# Side-Chain Recognition on a CopC Protein

The target was a copper resistance protein of the CopC family, from Rhodobacterales.

Target sequence: MLKPLRRRTALLALAFCLAVPAFAHSKKEASSPADGATLSAAPEVITLTFDKPTTVTSIRLTGSDGTDHEVERRSPLTPATTFEATPAAIPAGSYIIEWRGLAEDGHPLQGTVSFSIQ

The starting design was a 71-residue minibinder: QSPANEYMQEFLVLIQAGLENPGALSREELEELLEMLQTKRKNYAGSDEISEENKARIDRLIRILQERLAQ

The predicted pose of the binder on its target:
């Protein structure tokens, strides 16, 4: 008795392989401070690096106690792969950077960077 | 409503602030922003991801950018 061919399963698997163009995802590749970093001094600049030109639309710096700290945008408004901002002078403690942006195709992206200062 | 609309609104506020501050945006930046807004407006013409209020704000900013660049 010959089992039916598994072509139906193979065809479904091939359909999944056609689903996702890689360029649909712009993403943050790196940051300074690095996520999870422990620093010996307050950072003089926050840097976000993206795999494709991205428009950063907001950035916040919050202490673990919920305090918002000023962050001054340094980068132009036009899309770029590197975004820079100058944080306020901040004391030792634990911090979260929350950022938002738009990919060139208009898709929203967001993320966080956690760091501490000893 | 949508994250795209919320982030677009944040971006439009940044552009408007730059336009209200003479000299804050270079001519090259004005040209790039105009092209970007025109492309986004075209892409959002039939979309409900971007609110009608933000579509109207984009249209107004395009006009202001065109007027600034014509000087």
């Amino acid at each position: 008795m010959l089992k039916p061919l598994r072509r139906r399963t193979a065809l479904l698997a091939l359909a999944f392989c056609l689903a996702v163009p890689a360029f649909a995802h712009s993403k943050k590749e790196a940051s300074s401070p690095a996520d999870g970093a422990t620093l010996s001094a307050a950072p003089e600049v926050i840097t976000l690096t993206f795999d494709k030109p991205t428009t950063v639309t907001s950035i916040r710096l919050t202490g673990s106690d919920g305090t918002d700290h000023e962050v001054e945008r340094r980068s132009p408004l036009t899309p770029a792969t590197t975004f820079e901002a100058t944080p306020a002078a901040i004391p030792a403690g634990s911090y979260i950077i929350e950022w938002r942006g738009l990919a060139e195709d208009g898709h929203p992206l967001q993320g966080t960077v956690s760091f501490s200062i000893q | 409503q949508s994250p795209a609309n919320e982030y677009m609104q944040e971006f439009l506020v940044l552009i408007q602030a730059g336009l209200e501050n003479p000299g804050a945006l270079s001519r090259e930046e004005l040209e790039e922003l105009l092209e970007m807004l025109q492309t986004k407006r075209k892409n959002y013409a039939g979309s409900d991801e971007i609110s009608e209020e933000n579509k109207a704000r984009i249209d107004r900013l395009i006009r202001i950018l065109q007027e600034r660049l014509a000087q």

The site combined a strand surface, bearing Thr55, Thr57, Arg100, Leu102 and Pro108, with loops around Leu77 and Glu104. Binder helix 1 lay across the strands, while helix 2 met Leu77, Thr78 and Pro79. Below, residues numbered under 50 belong to the binder and the rest to the target.

All structures and outcomes were computed, and none was measured. Each mutant was built from and compared with the best design so far, the incumbent.

## Helix 1 and the strand surface

With Y7A/E32K/K42H, predicted binding went down. Binder Tyr7 had lain against Arg100, Leu102 and Pro108 and hydrogen-bonded to Gln110, whereas alanine reached only Leu102. Lys32 lost the glutamate's hydrogen bond to Thr78, the Glu6 salt bridge to Arg100 disappeared, and position 42 stayed clear of the target. The lost polar contacts may have mattered together.

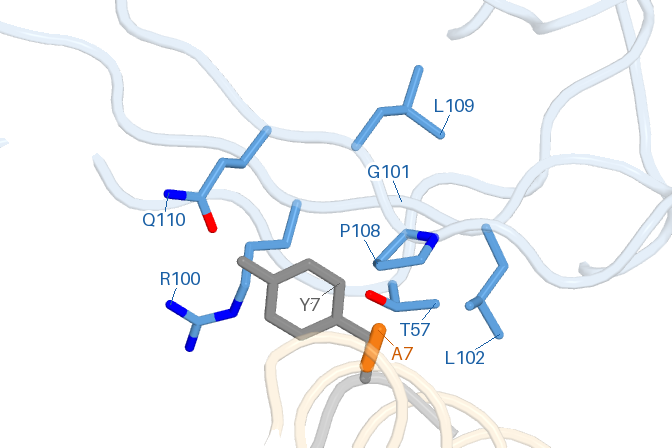
Y7A near target Arg100, Leu102 and Pro108, with the old side chain gray, the new one orange and target residues blue. Dashes in these pictures mark polar contacts in a single prediction; some don't hold up in repeat predictions, and the text doesn't count them.

E6S/Y7W/L14F was expected to bind far more weakly than the incumbent. It shortened the partner of Arg100 and enlarged both Tyr7 and Leu14, which had rested on Thr57 and Leu77. Crowding was possible, but no reliable binding arrangement emerged to show it.

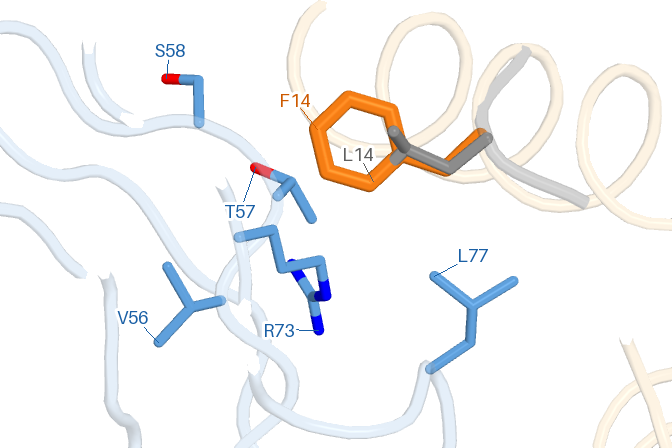
L14F overlaid on the incumbent's pose, beside target Thr57 and Leu77.

A4F/I15V/E29N was dropped, with much poorer predicted binding. Ala4 had sat against Pro108, while the bulkier phenylalanine met Leu102 and Gly106 instead. Val15 gained contact with Leu77 as Phe11 lost it, and Asn29 made no lasting contact with that loop. The packing seemed to have been rearranged rather than extended.

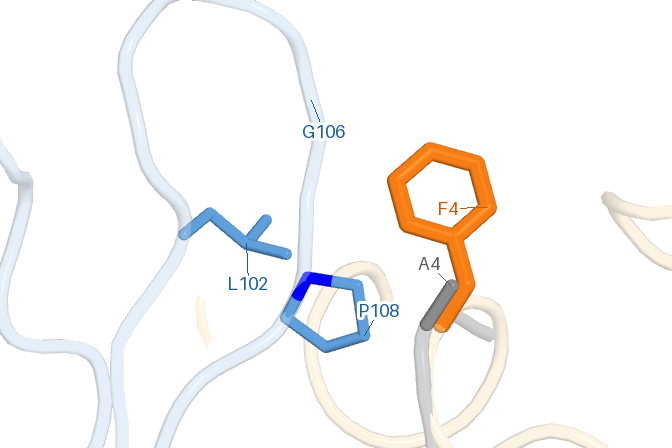
A4F among target Leu102, Gly106 and Pro108.

## Helix 2 and the Glu104 loop

With M36H/K40I, predicted binding rose sharply, and this mutant became the incumbent. His36 kept the methionine's contact with Pro79 and also reached Glu104, hydrogen-bonding to its backbone. Lys40 had only grazed the loop, but Ile40 settled against Gly106. Binder Tyr44 joined it there, and Asn43 bonded to the backbone of Asp105.

Glycine leaves backbone exposed for close packing, and a histidine ring can donate a hydrogen bond to a carbonyl. The pair probably anchored helix 2 on this loop, though their separate contributions were unknown.

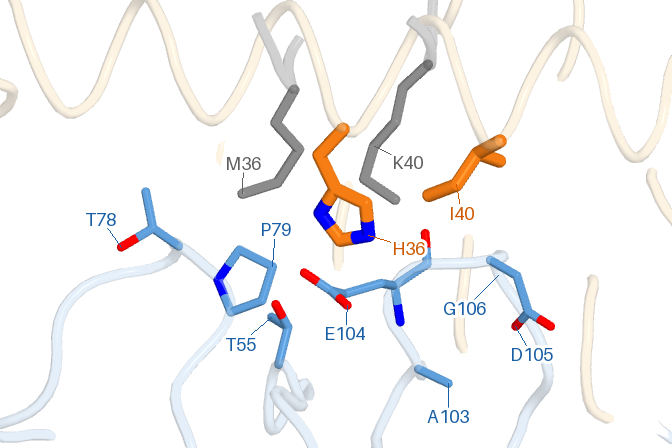
M36H/K40I beside target Pro79, Glu104, Asp105 and Gly106.

## Around Arg100 and Thr78

E6R/Y7H was expected to bind on a par with the incumbent. Arg6 exchanged a salt bridge for contact with the like-charged Arg100. His7 retained the tyrosine's neighbours and added hydrogen bonds to Gln110 and the backbone of Gly101 and Leu109. Either these offset the repulsion or the bridge had been worth little.

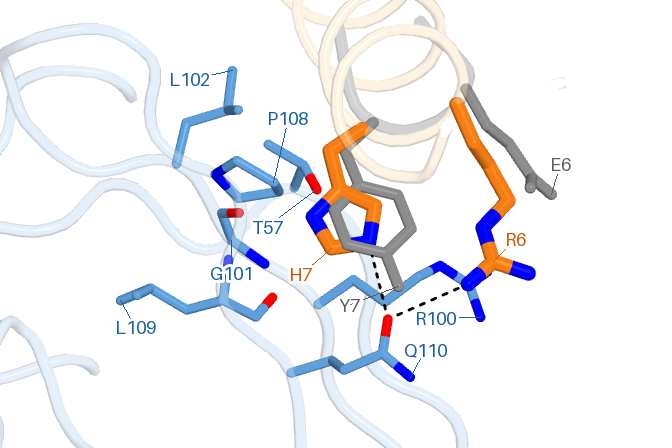
E6R/Y7H near target Arg100, Gly101, Leu109 and Gln110.

E6Q/Y7D was discarded, its predicted binding far weaker. Gln6 scarcely reached Arg100, and Asp7 took over the salt bridge. This put a carboxylate against nonpolar Leu102 and Pro108, where shedding water would presumably be costly. Binder Glu10 also lost its hold on Thr57, and Pro3 left Pro108.

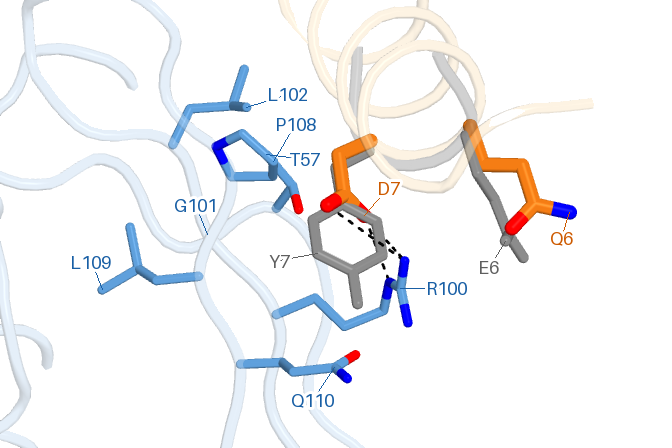
E6Q/Y7D near target Arg100, Leu102 and Pro108.

With E6Q/E32A, predicted binding stayed put. The position 6 salt bridge was lost again, while Ala32 touched Thr78 as the glutamate had. Both acids therefore appeared dispensable, which pointed to Asp7 as the likelier liability in the preceding mutant.

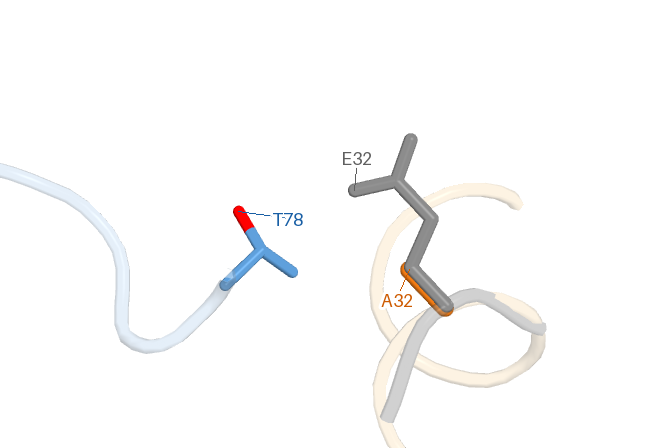
E32A beside target Thr78.

## Between Leu77 and Pro108

F11W/L33F was predicted to bind much more weakly than the incumbent. Trp11 kept the phenylalanine's contacts with Thr55, Thr57 and Leu102 and added a hydrogen bond to the Leu77 backbone. Phe33, like the leucine, met Leu77 and Thr78, although Glu29 left Thr78. The contacts did not explain so large a loss, but the larger rings may have fitted poorly.

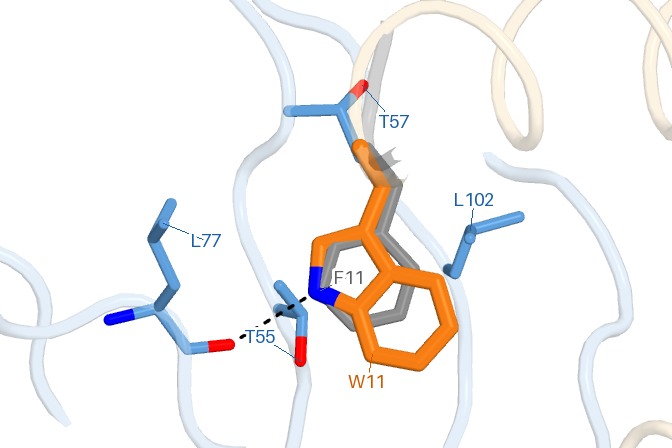
F11W among target Thr55, Thr57, Leu77 and Leu102.

P3F/E6W was set aside, with a steep fall in modelled binding. Phe3 largely lost the proline's contact with Pro108, and Trp6 leaned on Arg100 without pairing its charge. Tyr7 left Leu102 and Glu10 no longer packed against Thr57, suggesting that the added bulk had unseated helix 1.

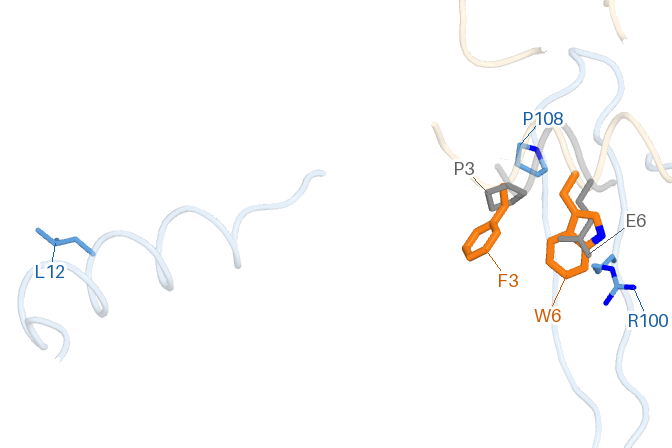
P3F/E6W near target Arg100 and Pro108.

With E6Y/L14V/E29S, predicted binding dropped steeply. Tyr6 rested on Arg100 in place of the salt bridge, and Ser29 hardly reached Thr78. Leu14 had spanned Thr57 and Leu77, but the shorter valine touched only Leu77. Pro3, Tyr7 and Glu10 also lost packing, so helix 1 probably sat less snugly.

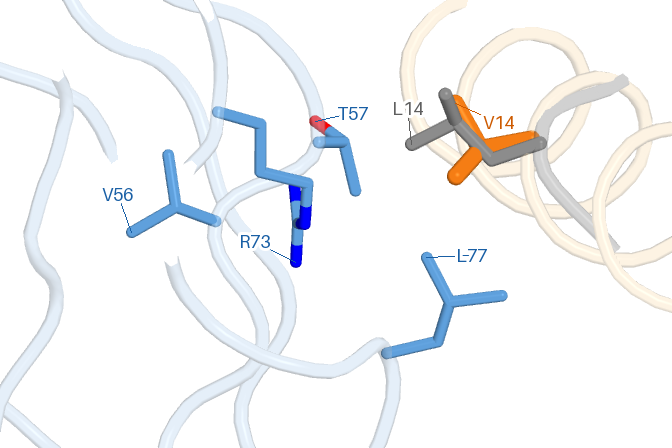
L14V near target Thr57 and Leu77.

F11M/L14I/T39I was expected to bind far less well than the incumbent. Met11 lost the ring's contact with Thr57, Ile14 kept the leucine's partners, and position 39 remained marginal beside Glu104. The binder shifted, taking Ile40 off Gly106. Changed side-chain shapes on helix 1 may thus have disturbed the anchoring of helix 2.

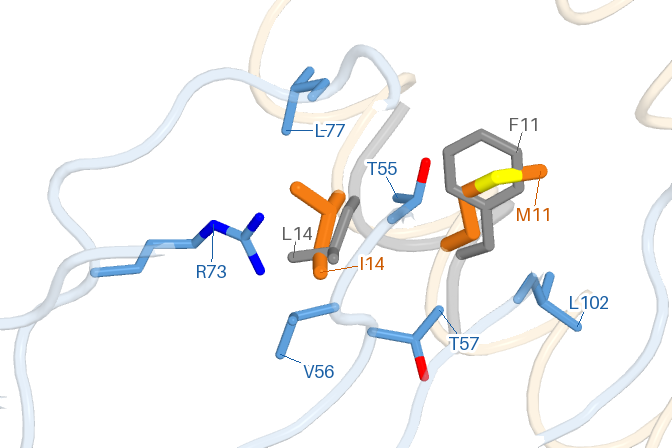
F11M/L14I near target Thr55, Thr57, Leu77 and Leu102.

A4Q/E32H/L33F was rejected, with much weaker computed binding. Gln4 still met Pro108 and Phe33 still met Leu77 and Thr78, but His32 only brushed Thr78. Pro3, Tyr7 and Glu10 again lost packing. Both Phe33 mutants had now fared badly, as had both with a larger residue 4, hinting at limited room in these places.

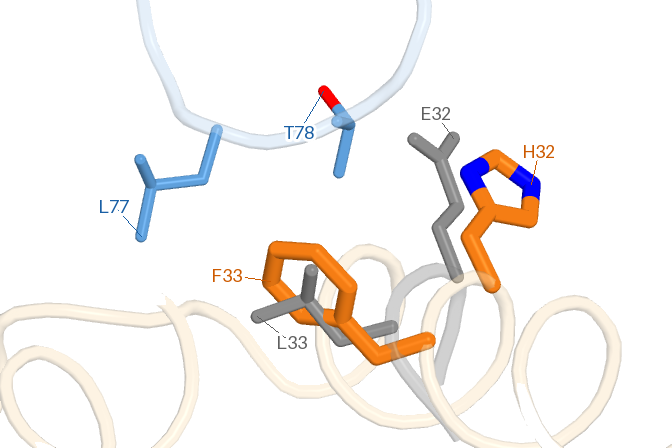
E32H/L33F beside target Leu77 and Thr78.

With E6D/I15L/L25F, predicted binding held level. The shorter Asp6 no longer reached Arg100. Leu15 and Phe25 both closed on Leu77, which their predecessors had only skimmed, while Phe11 lost Thr57. Extra nonpolar contact around Leu77 brought no apparent net benefit.

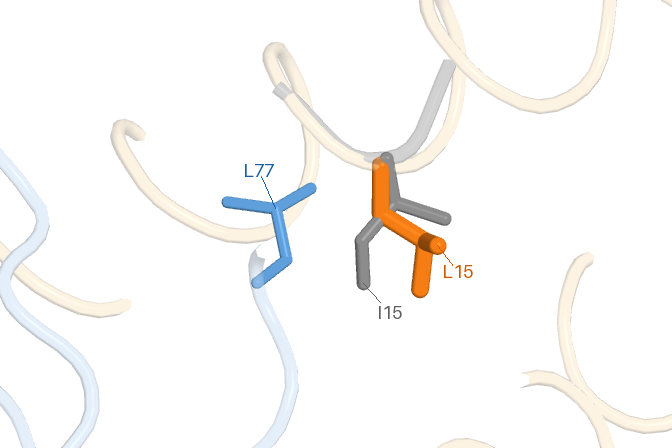
I15L beside target Leu77.

## Thr57 and Leu102

E10M/F11L was predicted to bind far more weakly than the incumbent. Binder Glu10 had both hydrogen-bonded to Thr57 and formed a salt bridge with Arg100. Methionine touched the same residues but supplied neither interaction. Leu11 kept Leu102 while giving up the phenylalanine's contacts with Thr55 and Thr57.

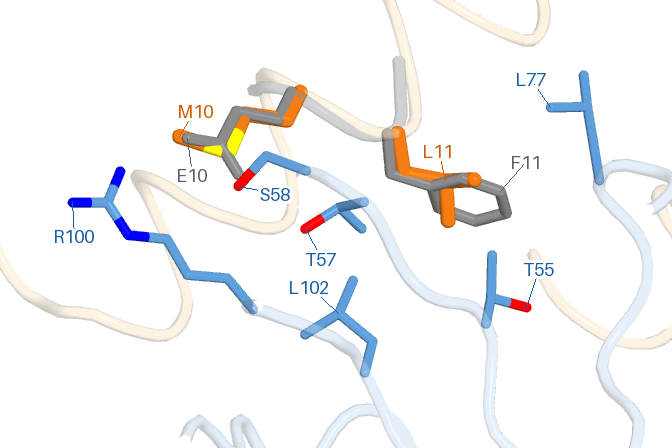
E10M/F11L near target Thr55, Thr57, Arg100 and Leu102.

E6I/Y7A/F11L was kept as the new incumbent, with better predicted binding. Ile6 traded the salt bridge for packing against Arg100, whose aliphatic stem can accept a nonpolar partner. Ala7 and Leu11 each touched only Leu102, a narrower footprint than their aromatic predecessors had.

The contacts alone did not explain the gain, though smaller side chains may have let the helix settle more comfortably. Both Y7A and F11L had appeared in poorer mutants, so context mattered. The tolerance of Leu11 here also suggested that losing Glu10 had driven the preceding decline.

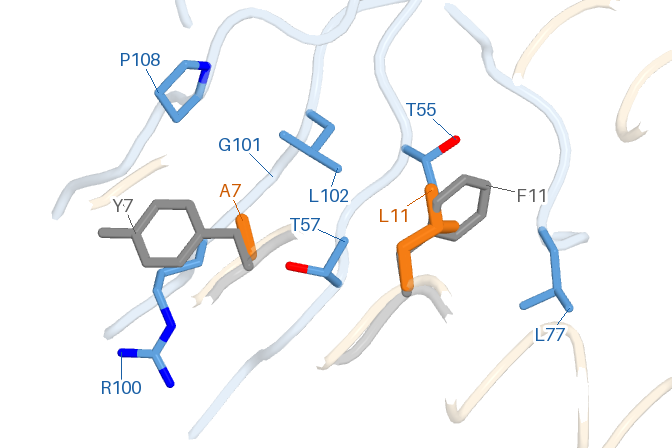
Y7A/F11L near target Thr55, Thr57, Leu102 and Pro108.

With E10V/I15L, predicted binding fell sharply. No dependable placement on the target was found, so the new contacts were unknown. Since I15L had been tolerated in an earlier mutant, suspicion fell on valine, which could replace neither of the polar links from Glu10 to Thr57 and Arg100.

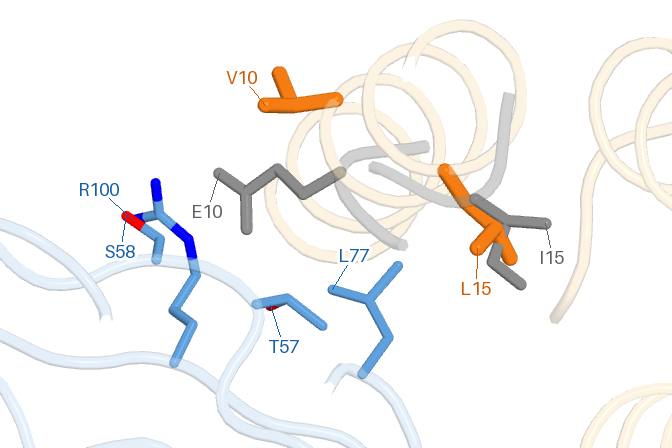
E10V/I15L overlaid on the incumbent's pose, near target Thr57, Leu77 and Arg100.

A7I/M8L/L14F was expected to bind more weakly than the incumbent. Ile7 reached beyond Leu102 to Thr57, Arg100, Gly101 and Pro108, while Leu8 kept Leu102 and Phe14 kept Thr57 and Leu77. However, Ile6 left Arg100, Leu11 left Leu102 and Ile40 left Gly106. The added bulk seemed to win local contacts at the expense of the wider fit.

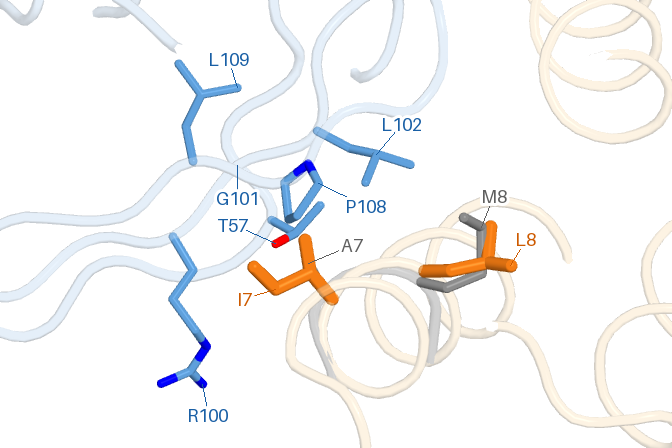
A7I/M8L near target Thr57, Arg100, Leu102 and Pro108.

## The whole interface

The best design carried M36H/K40I and E6I/Y7A/F11L. It had a confidently modelled interface and was predicted to bind far better than the starting design.

Its sequence was: QSPANIAMQELLVLIQAGLENPGALSREELEELLEHLQTIRKNYAGSDEISEENKARIDRLIRILQERLAQ

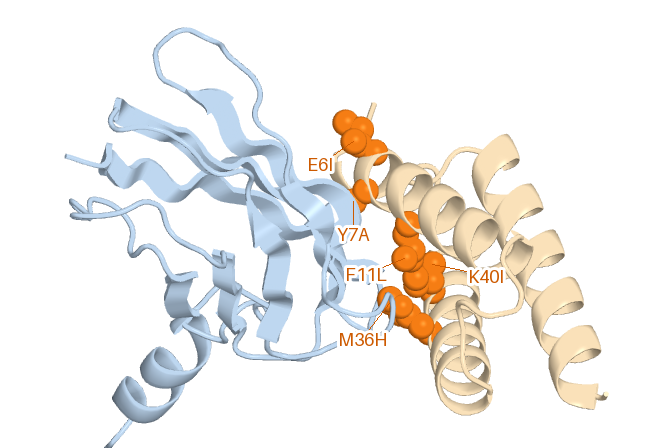
The final complex, with the target pale blue, the binder pale orange and side chains that differ from the start as orange spheres.

The predictions favored a binder anchored on both the strands and the Glu104 loop. On helix 1, they favored glutamate at position 10, pairing with Thr57 and Arg100, and leucine at 14, spanning Thr57 and Leu77. Compact Pro3 and Ala4 suited Pro108, while nonpolar Ala7, Met8 and Leu11 covered Leu102. Position 6 needed no acid and accepted isoleucine.

On helix 2, they favored Leu33 against Leu77 and Thr78, together with a hydrogen-bonding histidine at 36 and a nonpolar isoleucine at 40. That pair came with backbone contacts from Asn43 and Tyr44.

The features to avoid, all inferred from combined replacements, were a nonpolar residue at 10, aspartate at 7, substitutes for Leu14, tryptophan at 11, and aromatic bulk at 3, 4, 6 or 33. Overall, the predictions favored a close fit with well-placed polar partners over larger side chains.